Redesigning a minibinder against a DinB-like protein

The target, a DinB-like domain-containing protein from Flavobacteriales (possibly a single domain of it): MDIFRLIQDIKRHLKLSFDEVDRWFDKDKETLNFQPSNGGWTIQQILEHIYLTNFYLLILIEKGSKKAIRNYQNLDLNIEIKNYSFDQKKFEKVGEYGAFEWIRPEHMEPKGELNLNEIRSLISQQYDQCLDYLDLMKNGEGLLCKTTMTVNELGKINVYEYIYFLSLHAQRHVTQMKNNELETIKNLKK

The starting binder, 63 residues long: NKEENMKVVEELEEILKELEKLKKAVRRWGKRTGDKKVAREILKKIESIEFFIQVKIMDYLEQ

Here is the predicted structure of the unmutated complex.
């Protein structure tokens, strides 16, 4: 496996997802606050949920990166790189809105305690944190720690895959926000 | 030590497996009875329990 290409691919996915999320903060207040007819989250609540999910995932990514760096001293990184294959199909459904029922942990639900400018700034900082962890693990170190991801039966995934998962979660919610906006437009035309 | 830490990690991973079985049972119950709102609230709590177990697994792996 070419680790440099893997890292560049993950950086590309992060940039695309985070840039798309950032554009949603510029929508008007009526769109941001529209309550979907099914009782789901408003776009403002979805943006807060993206921040909360990133916040908690970054706790795991931080701990995983520290362990991976420690493991580098005790493992043959070249063998791990040769044997690694990035299984994109394994993660495909995570980024696809509606592909499975995803019940979010209670601690990641939006509570309305942050304003939009705070959420926007915090998400921007989380993007930078992801890039910093990828730079820290630039030589393939992120392969050296795996732990179980319970979402969609992904099993044990490495630290690069946790960062990729984070970007896919954001992408999934961009689709959800688009659906909310379409419903808002439909109701305004009445 | 590392050997004891790996035994604790294995124990915590078995707890995660039991929680996955519990989530499946809650989903079946909610679907069969139509009590989807209560089932969803229970599932949200189980997801939070799993997250903090994952944090603790990482702590033992880090040691």
């Amino acid at each position: 496996m070419d680790i440099f290409r893997l890292i560049q691919d993950i950086k590309r996915h992060l940039k695309l997802s985070f840039d798309e999320v950032d554009r949603w903060f510029d929508k008007d207040k009526e769109t941001l606050n529209f309550q979907p007819s099914n009782g789901g989250w408003t776009i403002q609540q979805i943006l807060e949920h993206i921040y909360l999910t990133n916040f908690y995932l970054l706790i795991l990514i931080e701990k995983g990166s520290k362990k991976a760096i420690r493991n580098y001293q005790n493992l043959d990184l070249n063998i791990e790189i040769k044997n690694y294959s990035f299984d994109q199909k394994k993660f495909e459904k995570v980024g696809e809105y509606g592909a499975f029922e995803w019940i979010r942990p209670e601690h990641m639900e939006p509570k309305g305690e942050l304003n939009l400018n705070e959420i926007r700034s915090l998400i921007s900082q989380q993007y930078d944190q992801c890039l910093d962890y990828l730079d820290l693990m630039k030589n393939g170190e992120g392969l050296l720690c795996k732990t179980t991801m319970t979402v969609n039966e992904l099993g044990k995934i490495n630290v690069y895959e946790y960062i990729y998962f984070l970007s896919l979660h954001a992408q999934r919610h961009v689709t959800q926000m688009k659906n909310n906006e379409l419903e808002t437009i439909k109701n305004l035309k009445k | 030590n590392k050997e004891e830490n790996m035994k604790v990690v294995e124990e915590l991973e078995e707890i995660l497996k039991e929680l996955e079985k519990l989530k499946k049972a809650v989903r079946r119950w909610g679907k069969r009875t139509g009590d989807k709102k209560v089932a969803r609230e229970i599932l949200k709590k189980i997801e939070s329990i799993e997250f903090f177990i994952q944090v603790k697994i990482m702590d033992y792996l880090e040691q």

The site combined helical target residues, including Tyr56, Leu60, Lys63 and His107, with loop residues around Ile103 and Thr148. The binder met it mainly with its second helix, while its first helix reached the target's Lys156 through Glu13. All structures here were computed, and each verdict on binding came from a prediction of the interface, not from a measurement. Mutations were made only in the binder, each time in the best design so far.

Trial 1. Arg40Glu left computed binding about where it was, and the starting design was kept. Arginine and glutamate both rested against the target's Ile103 from the second helix. Each has a nonpolar stretch beneath its charged tip, which may be why the charge could be reversed with so little effect.

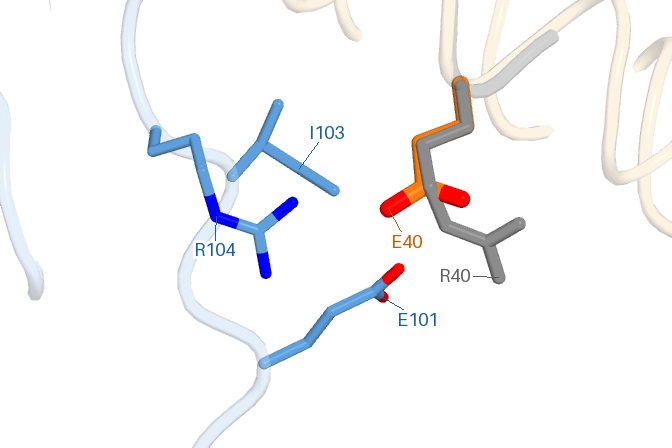
Arg40Glu near the target's Glu101, Ile103 and Arg104, with the old side chain in gray, the new one in orange and target residues in blue. Only one of the repeated predictions is pictured each time, with dashes for its possible hydrogen bonds; some don't hold up in repeat predictions, and the text doesn't count them.

Trial 2. With Glu62Leu, computed binding went up, and the mutation was carried forward. At the end of the second helix, glutamate had offered only a backbone hydrogen bond to the target's Arg70. Leucine preserved that bond and nestled among the target's Lys63, Lys66 and Lys67, while binder Val55 gained contact with target Ile59. Lysines have long hydrocarbon stems, so even this positively charged patch could plausibly reward a nonpolar partner.

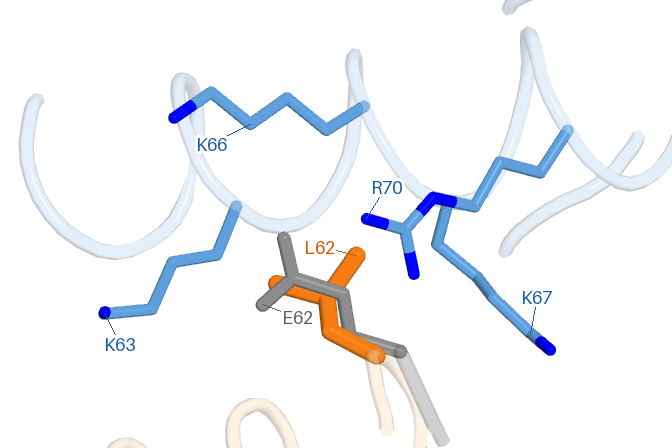
Glu62Leu with the target's Lys63, Lys66, Lys67 and Arg70.

Trial 3. Arg40Leu and Phe52Leu together scored level with the best design so far and were not retained. Leu40 still touched the target's Ile103 but could not form the salt bridge that arginine had by then made with target Glu101. Leu52 lost the phenyl ring's contacts with the target's Tyr56 and His107. New contacts with the target's Thr148 and Thr150 may have compensated, or the lost ones may have mattered little.

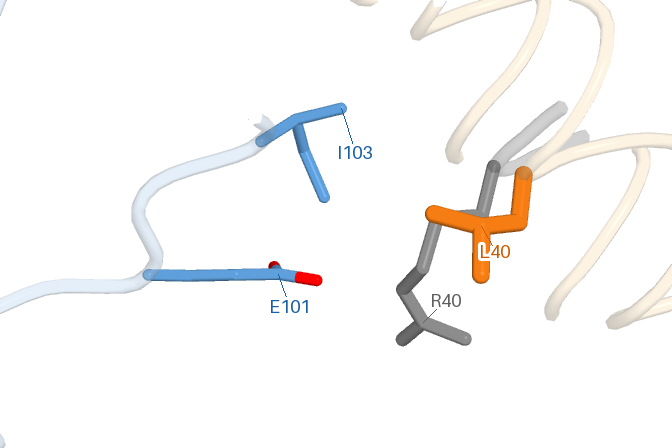
Arg40Leu beside the target's Glu101 and Ile103.

Trial 4. Glu47Ala with Gln54Met raised computed binding, and both joined the best design so far. Ala47 stayed against the target's Pro105 but no longer reached Ile103. Further along the second helix, Gln54 had hydrogen-bonded to the backbone of target Thr148, whereas Met54 lay against the target's Leu60 and Met149. On the first helix, Glu13 traded its salt bridge with target Lys156 for a hydrogen bond to Thr148, which binder Leu16 now also touched. Flexible, nonpolar methionine seemed well suited to its neighbors, although the gain could not be assigned to either mutation alone.

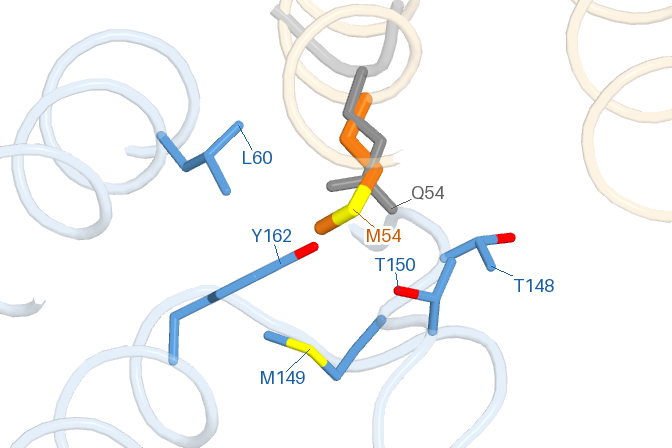
Gln54Met amid the target's Leu60, Thr148, Met149, Thr150 and Tyr162.

Trial 5. Under Ala47Trp and Ser48Ile, computed binding went down sharply, and the pair was discarded. Tryptophan added contacts with the target's Thr150 and Val151 and a hydrogen bond to the backbone of Ile103. Isoleucine, however, replaced serine's hydrogen bonds to the target's Glu106 backbone and to His107, both backbone and side chain, with simple packing against Pro105 and Glu106. Binder Lys44 also lost its backbone bond to target Glu106. Added bulk may have pried this region apart.

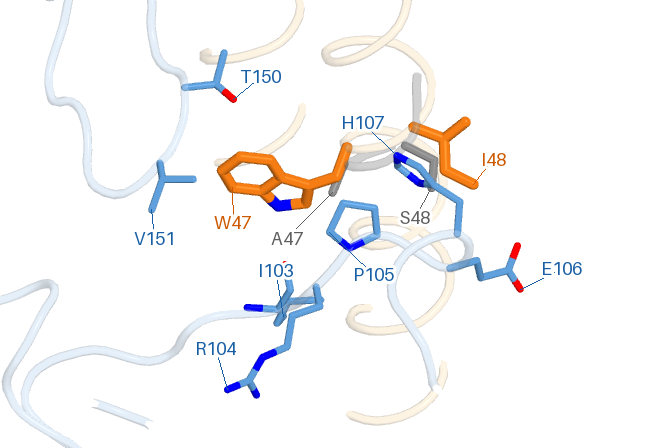
Ala47Trp and Ser48Ile with the target's Ile103 through His107, Thr150 and Val151.

Trial 6. The combination of Arg40Met and Phe52Glu made no real difference to computed binding and was set aside. Methionine took over arginine's contact with the target's Ile103, while Glu52 gave up the contact with target His107 and found no lasting partner. As in trial 3, both positions appeared tolerant.

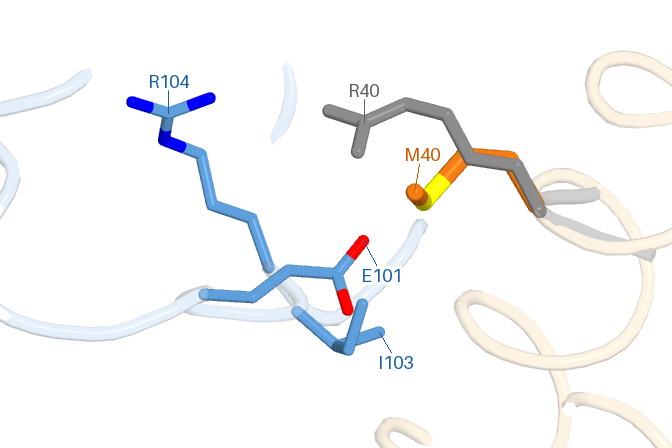
Arg40Met alongside the target's Glu101, Ile103 and Arg104.

Trial 7. A design carrying Leu16Tyr and Ser48Asn scored far below the best design so far and was dropped. Tyrosine touched the target's Thr148 and Thr150 just as leucine had, although binder Glu13 lost its bond to Thr148. Asparagine still hydrogen-bonded to target His107 but missed the backbone of Glu106 and His107. A longer polar side chain may not reproduce serine's geometry, though the tyrosine could have shared the blame.

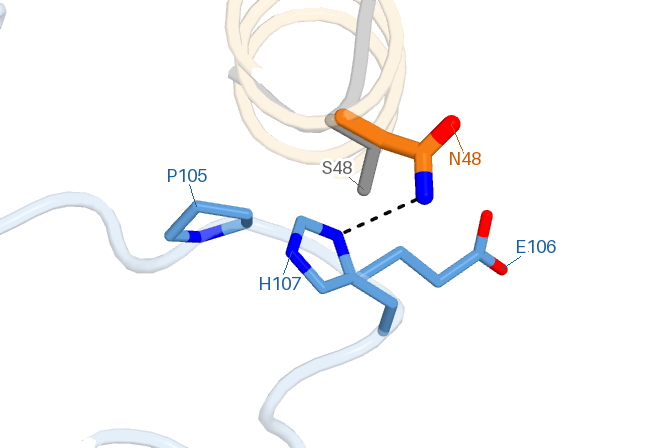
Ser48Asn facing the target's Pro105, Glu106 and His107.

Trial 8. Ser48Val, made alone, lowered computed binding, so serine stayed. Valine sat against the target's Pro105, Glu106 and His107 but had no hydroxyl with which to bond to them, and binder Phe51 lost touch with target Met108. This trial isolated position 48 and suggested that a small hydrogen-bonding side chain was worth more there than extra nonpolar surface.

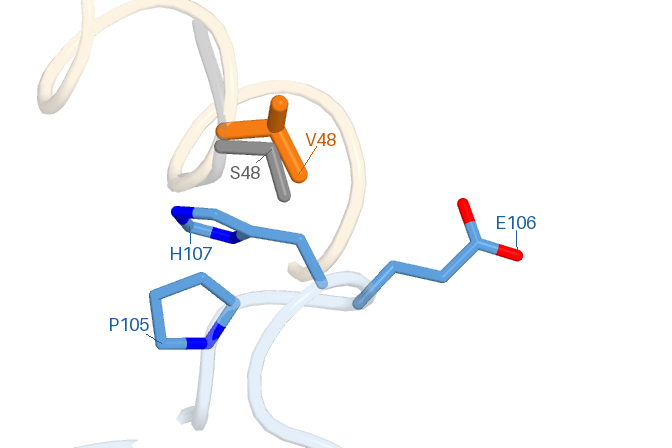
Ser48Val next to the target's Pro105, Glu106 and His107.

Trial 9. After Arg27Val and Met54Phe, computed binding went down, and neither was kept. Valine removed a salt bridge between the first helix and the target's Glu101. Phenylalanine met the target's Thr148 and Thr150 instead of Leu60 and Met149, while binder Glu13 and Leu16 both lost Thr148. The rigid ring may have fitted less well than methionine, but its effect could not be separated from the missing salt bridge.

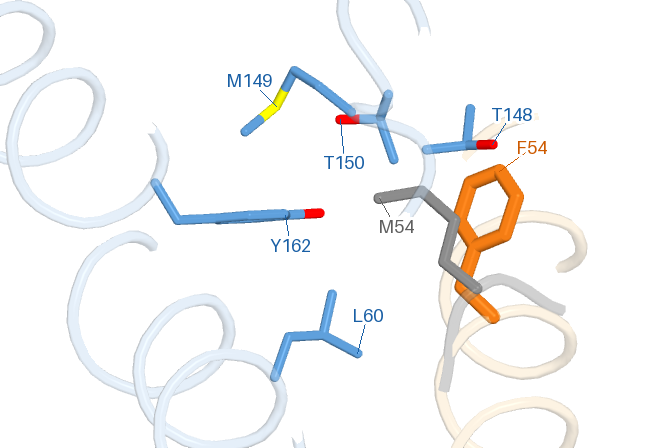
Met54Phe among the target's Leu60, Thr148, Met149, Thr150 and Tyr162.

Trial 10. Met54Ala plus Asp59Gln scored below the best design so far, which therefore stood. Alanine still touched the target's Leu60 but fell short of Met149. Neutral Gln59 remained beside target Lys63 without aspartate's salt bridge. Poorer filling, the lost charge pair, or both could account for the decline.

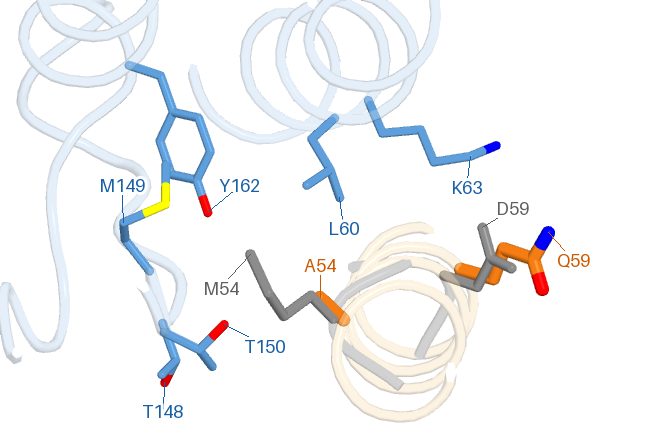
Met54Ala and Asp59Gln with the target's Leu60, Lys63, Thr148 through Thr150 and Tyr162.

Trial 11. When Met58Leu and Gln63Lys were introduced, computed binding went up, and both were carried forward. Leu58, late in the second helix, kept methionine's contacts with the target's Lys63 and Thr147 and exchanged Gly64 and Cys145 for Leu60. At the binder's tip, glutamine had only grazed target Arg70, and lysine had no persistent partner. Closer nonpolar packing around target Leu60 was a plausible explanation, though neither mutation was tried separately.

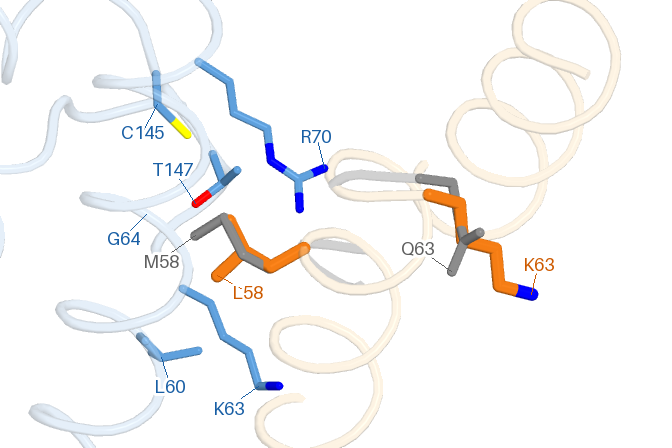
Met58Leu and Gln63Lys with the target's Leu60, Lys63, Gly64, Arg70, Cys145 and Thr147.

Trial 12. Phe51Tyr scored about even with the best design so far, and phenylalanine remained. Both rings, in the middle of the second helix, lay among the target's Tyr56, Leu60, His107 and Met108. The added hydroxyl bonded to the backbone of Tyr56, but binder Phe52 and Val55 lost contacts, perhaps cancelling any benefit.

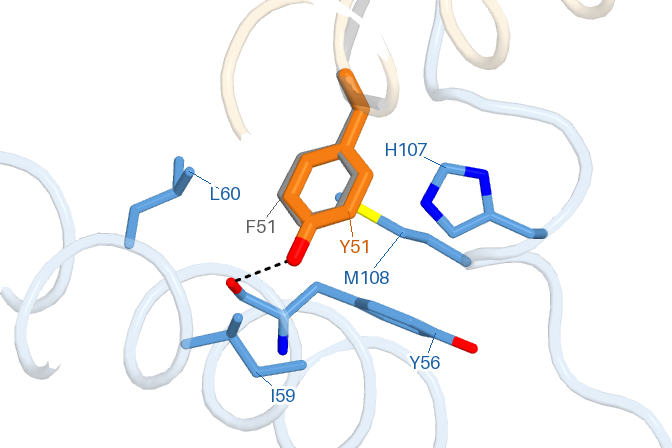
Phe51Tyr surrounded by the target's Tyr56, Ile59, Leu60, His107 and Met108.

Trial 13. The single mutation Glu13Val brought computed binding down and was rejected. Glutamate had hydrogen-bonded to the target's Thr148, whereas the short, nonpolar valine made no stable contact. Binder Met54 also parted from target Met149, and binder Lys44 from target Ile103, suggesting that this link from the first helix helped to seat the second.

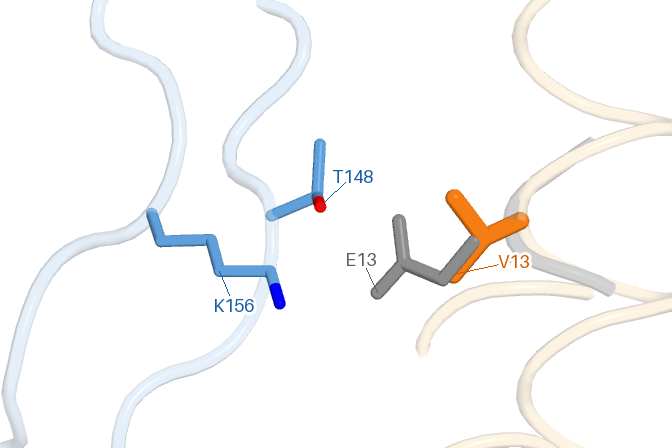
Glu13Val near the target's Thr148 and Lys156.

Trial 14. Pairing Leu16Ser with Ser48Val sent computed binding far down, and the pair was abandoned. Val48 again forfeited the hydrogen bonds to the target's Glu106 and His107. Ser16 lost leucine's contacts with the target's Thr148 and Thr150, and binder Glu13 switched from Thr148 to target Lys156. The fall exceeded that for Ser48Val alone, hinting that Leu16 contributed, although trial 8 had begun from an earlier design.

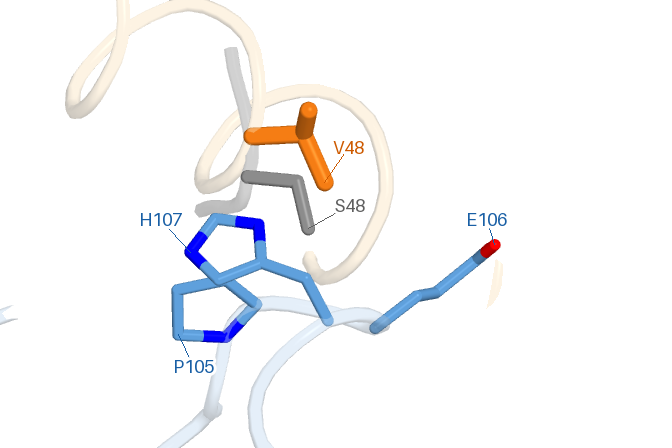
Ser48Val with the target's Pro105, Glu106 and His107.

Trial 15. Glu20Leu with Phe51Tyr left computed binding essentially unchanged, and neither was adopted. On the first helix, Leu20 reached the target's Glu153, where glutamate had made no consistent contact. Tyr51 again bonded to the backbone of target Tyr56, this time losing Met108. As in trial 12, new contacts came alongside losses at binder Phe52 and Val55.

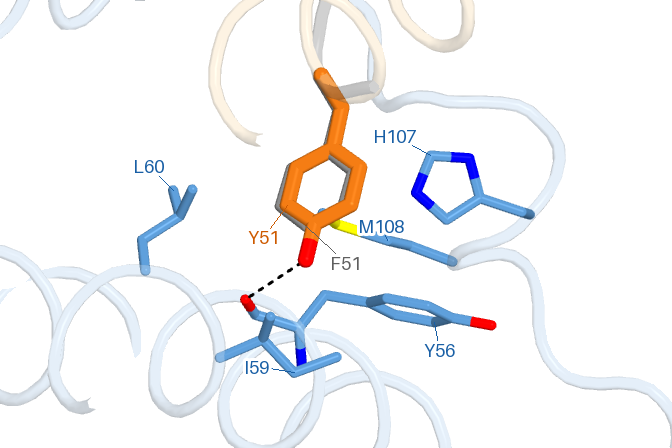
Phe51Tyr beside the target's Tyr56, Ile59, Leu60, His107 and Met108.

Trial 16. Arg40Leu combined with Met54Val scored far below the best design so far and was not kept. The binder shifted on the target: Leu40 lost target Ile103, Val54 met the target's Tyr56 and Leu60 but not Met149, and binder Arg27 lost its salt bridge to target Glu101. Since Arg40Leu had been tolerated in trial 3, the short, branched valine was the likelier cause, though this was not tested alone.

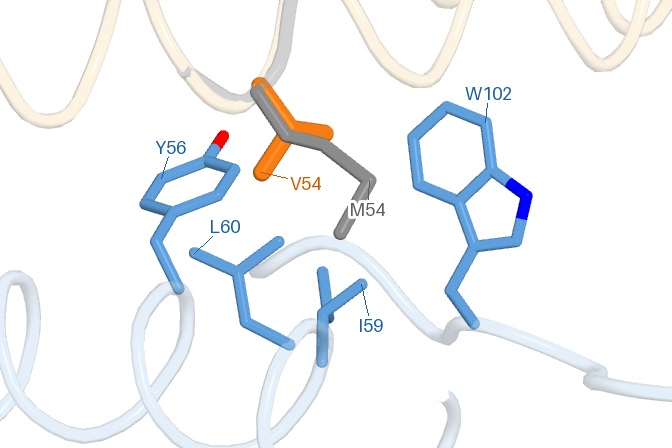
Met54Val, with the old binder laid onto the new pose, near the target's Tyr56, Ile59, Leu60 and Trp102.

The overall best design came from trial 11 and carried Glu47Ala, Gln54Met, Met58Leu, Glu62Leu and Gln63Lys. Its computed binding was far above that of the start, and its interface was predicted with confidence.

The final sequence: NKEENMKVVEELEEILKELEKLKKAVRRWGKRTGDKKVAREILKKIASIEFFIMVKILDYLLK

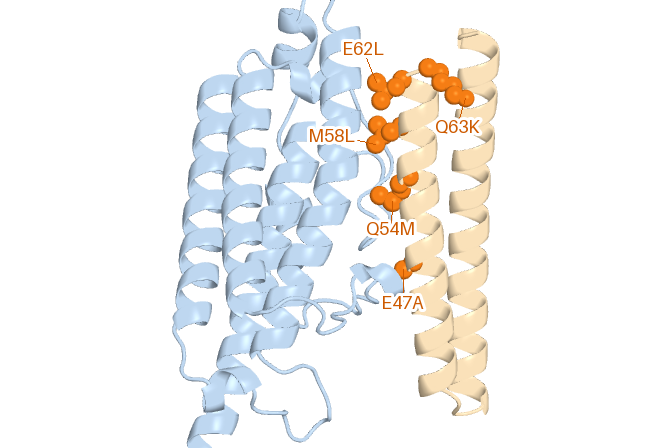
The final complex, with the target in pale blue, the binder in pale orange and side chains that differ from the start as orange spheres.

For this target, the predictions favored a second helix with a polar anchor followed by a nonpolar face. The anchor was Ser48, small and hydrogen-bonded to the target's Glu106 and His107, with Ala47, Lys44 and Lys45 nearby. The face placed phenylalanine or tyrosine at 51 and Met54, Val55 and Leu58 around the target's Leu60, with methionine also reaching target Met149. Leu62 covered the target's lysine stems, and Asp59 paired with target Lys63. From the first helix, the predictions favored a hydrogen-bonding glutamate at 13 and, less certainly, leucine at 16, both against target Thr148. Positions 40 and 52 appeared permissive. The changes to avoid were larger or nonpolar side chains at 48, valine at 13 and, on the evidence of paired mutations only, a shorter side chain or a rigid ring in place of Met54.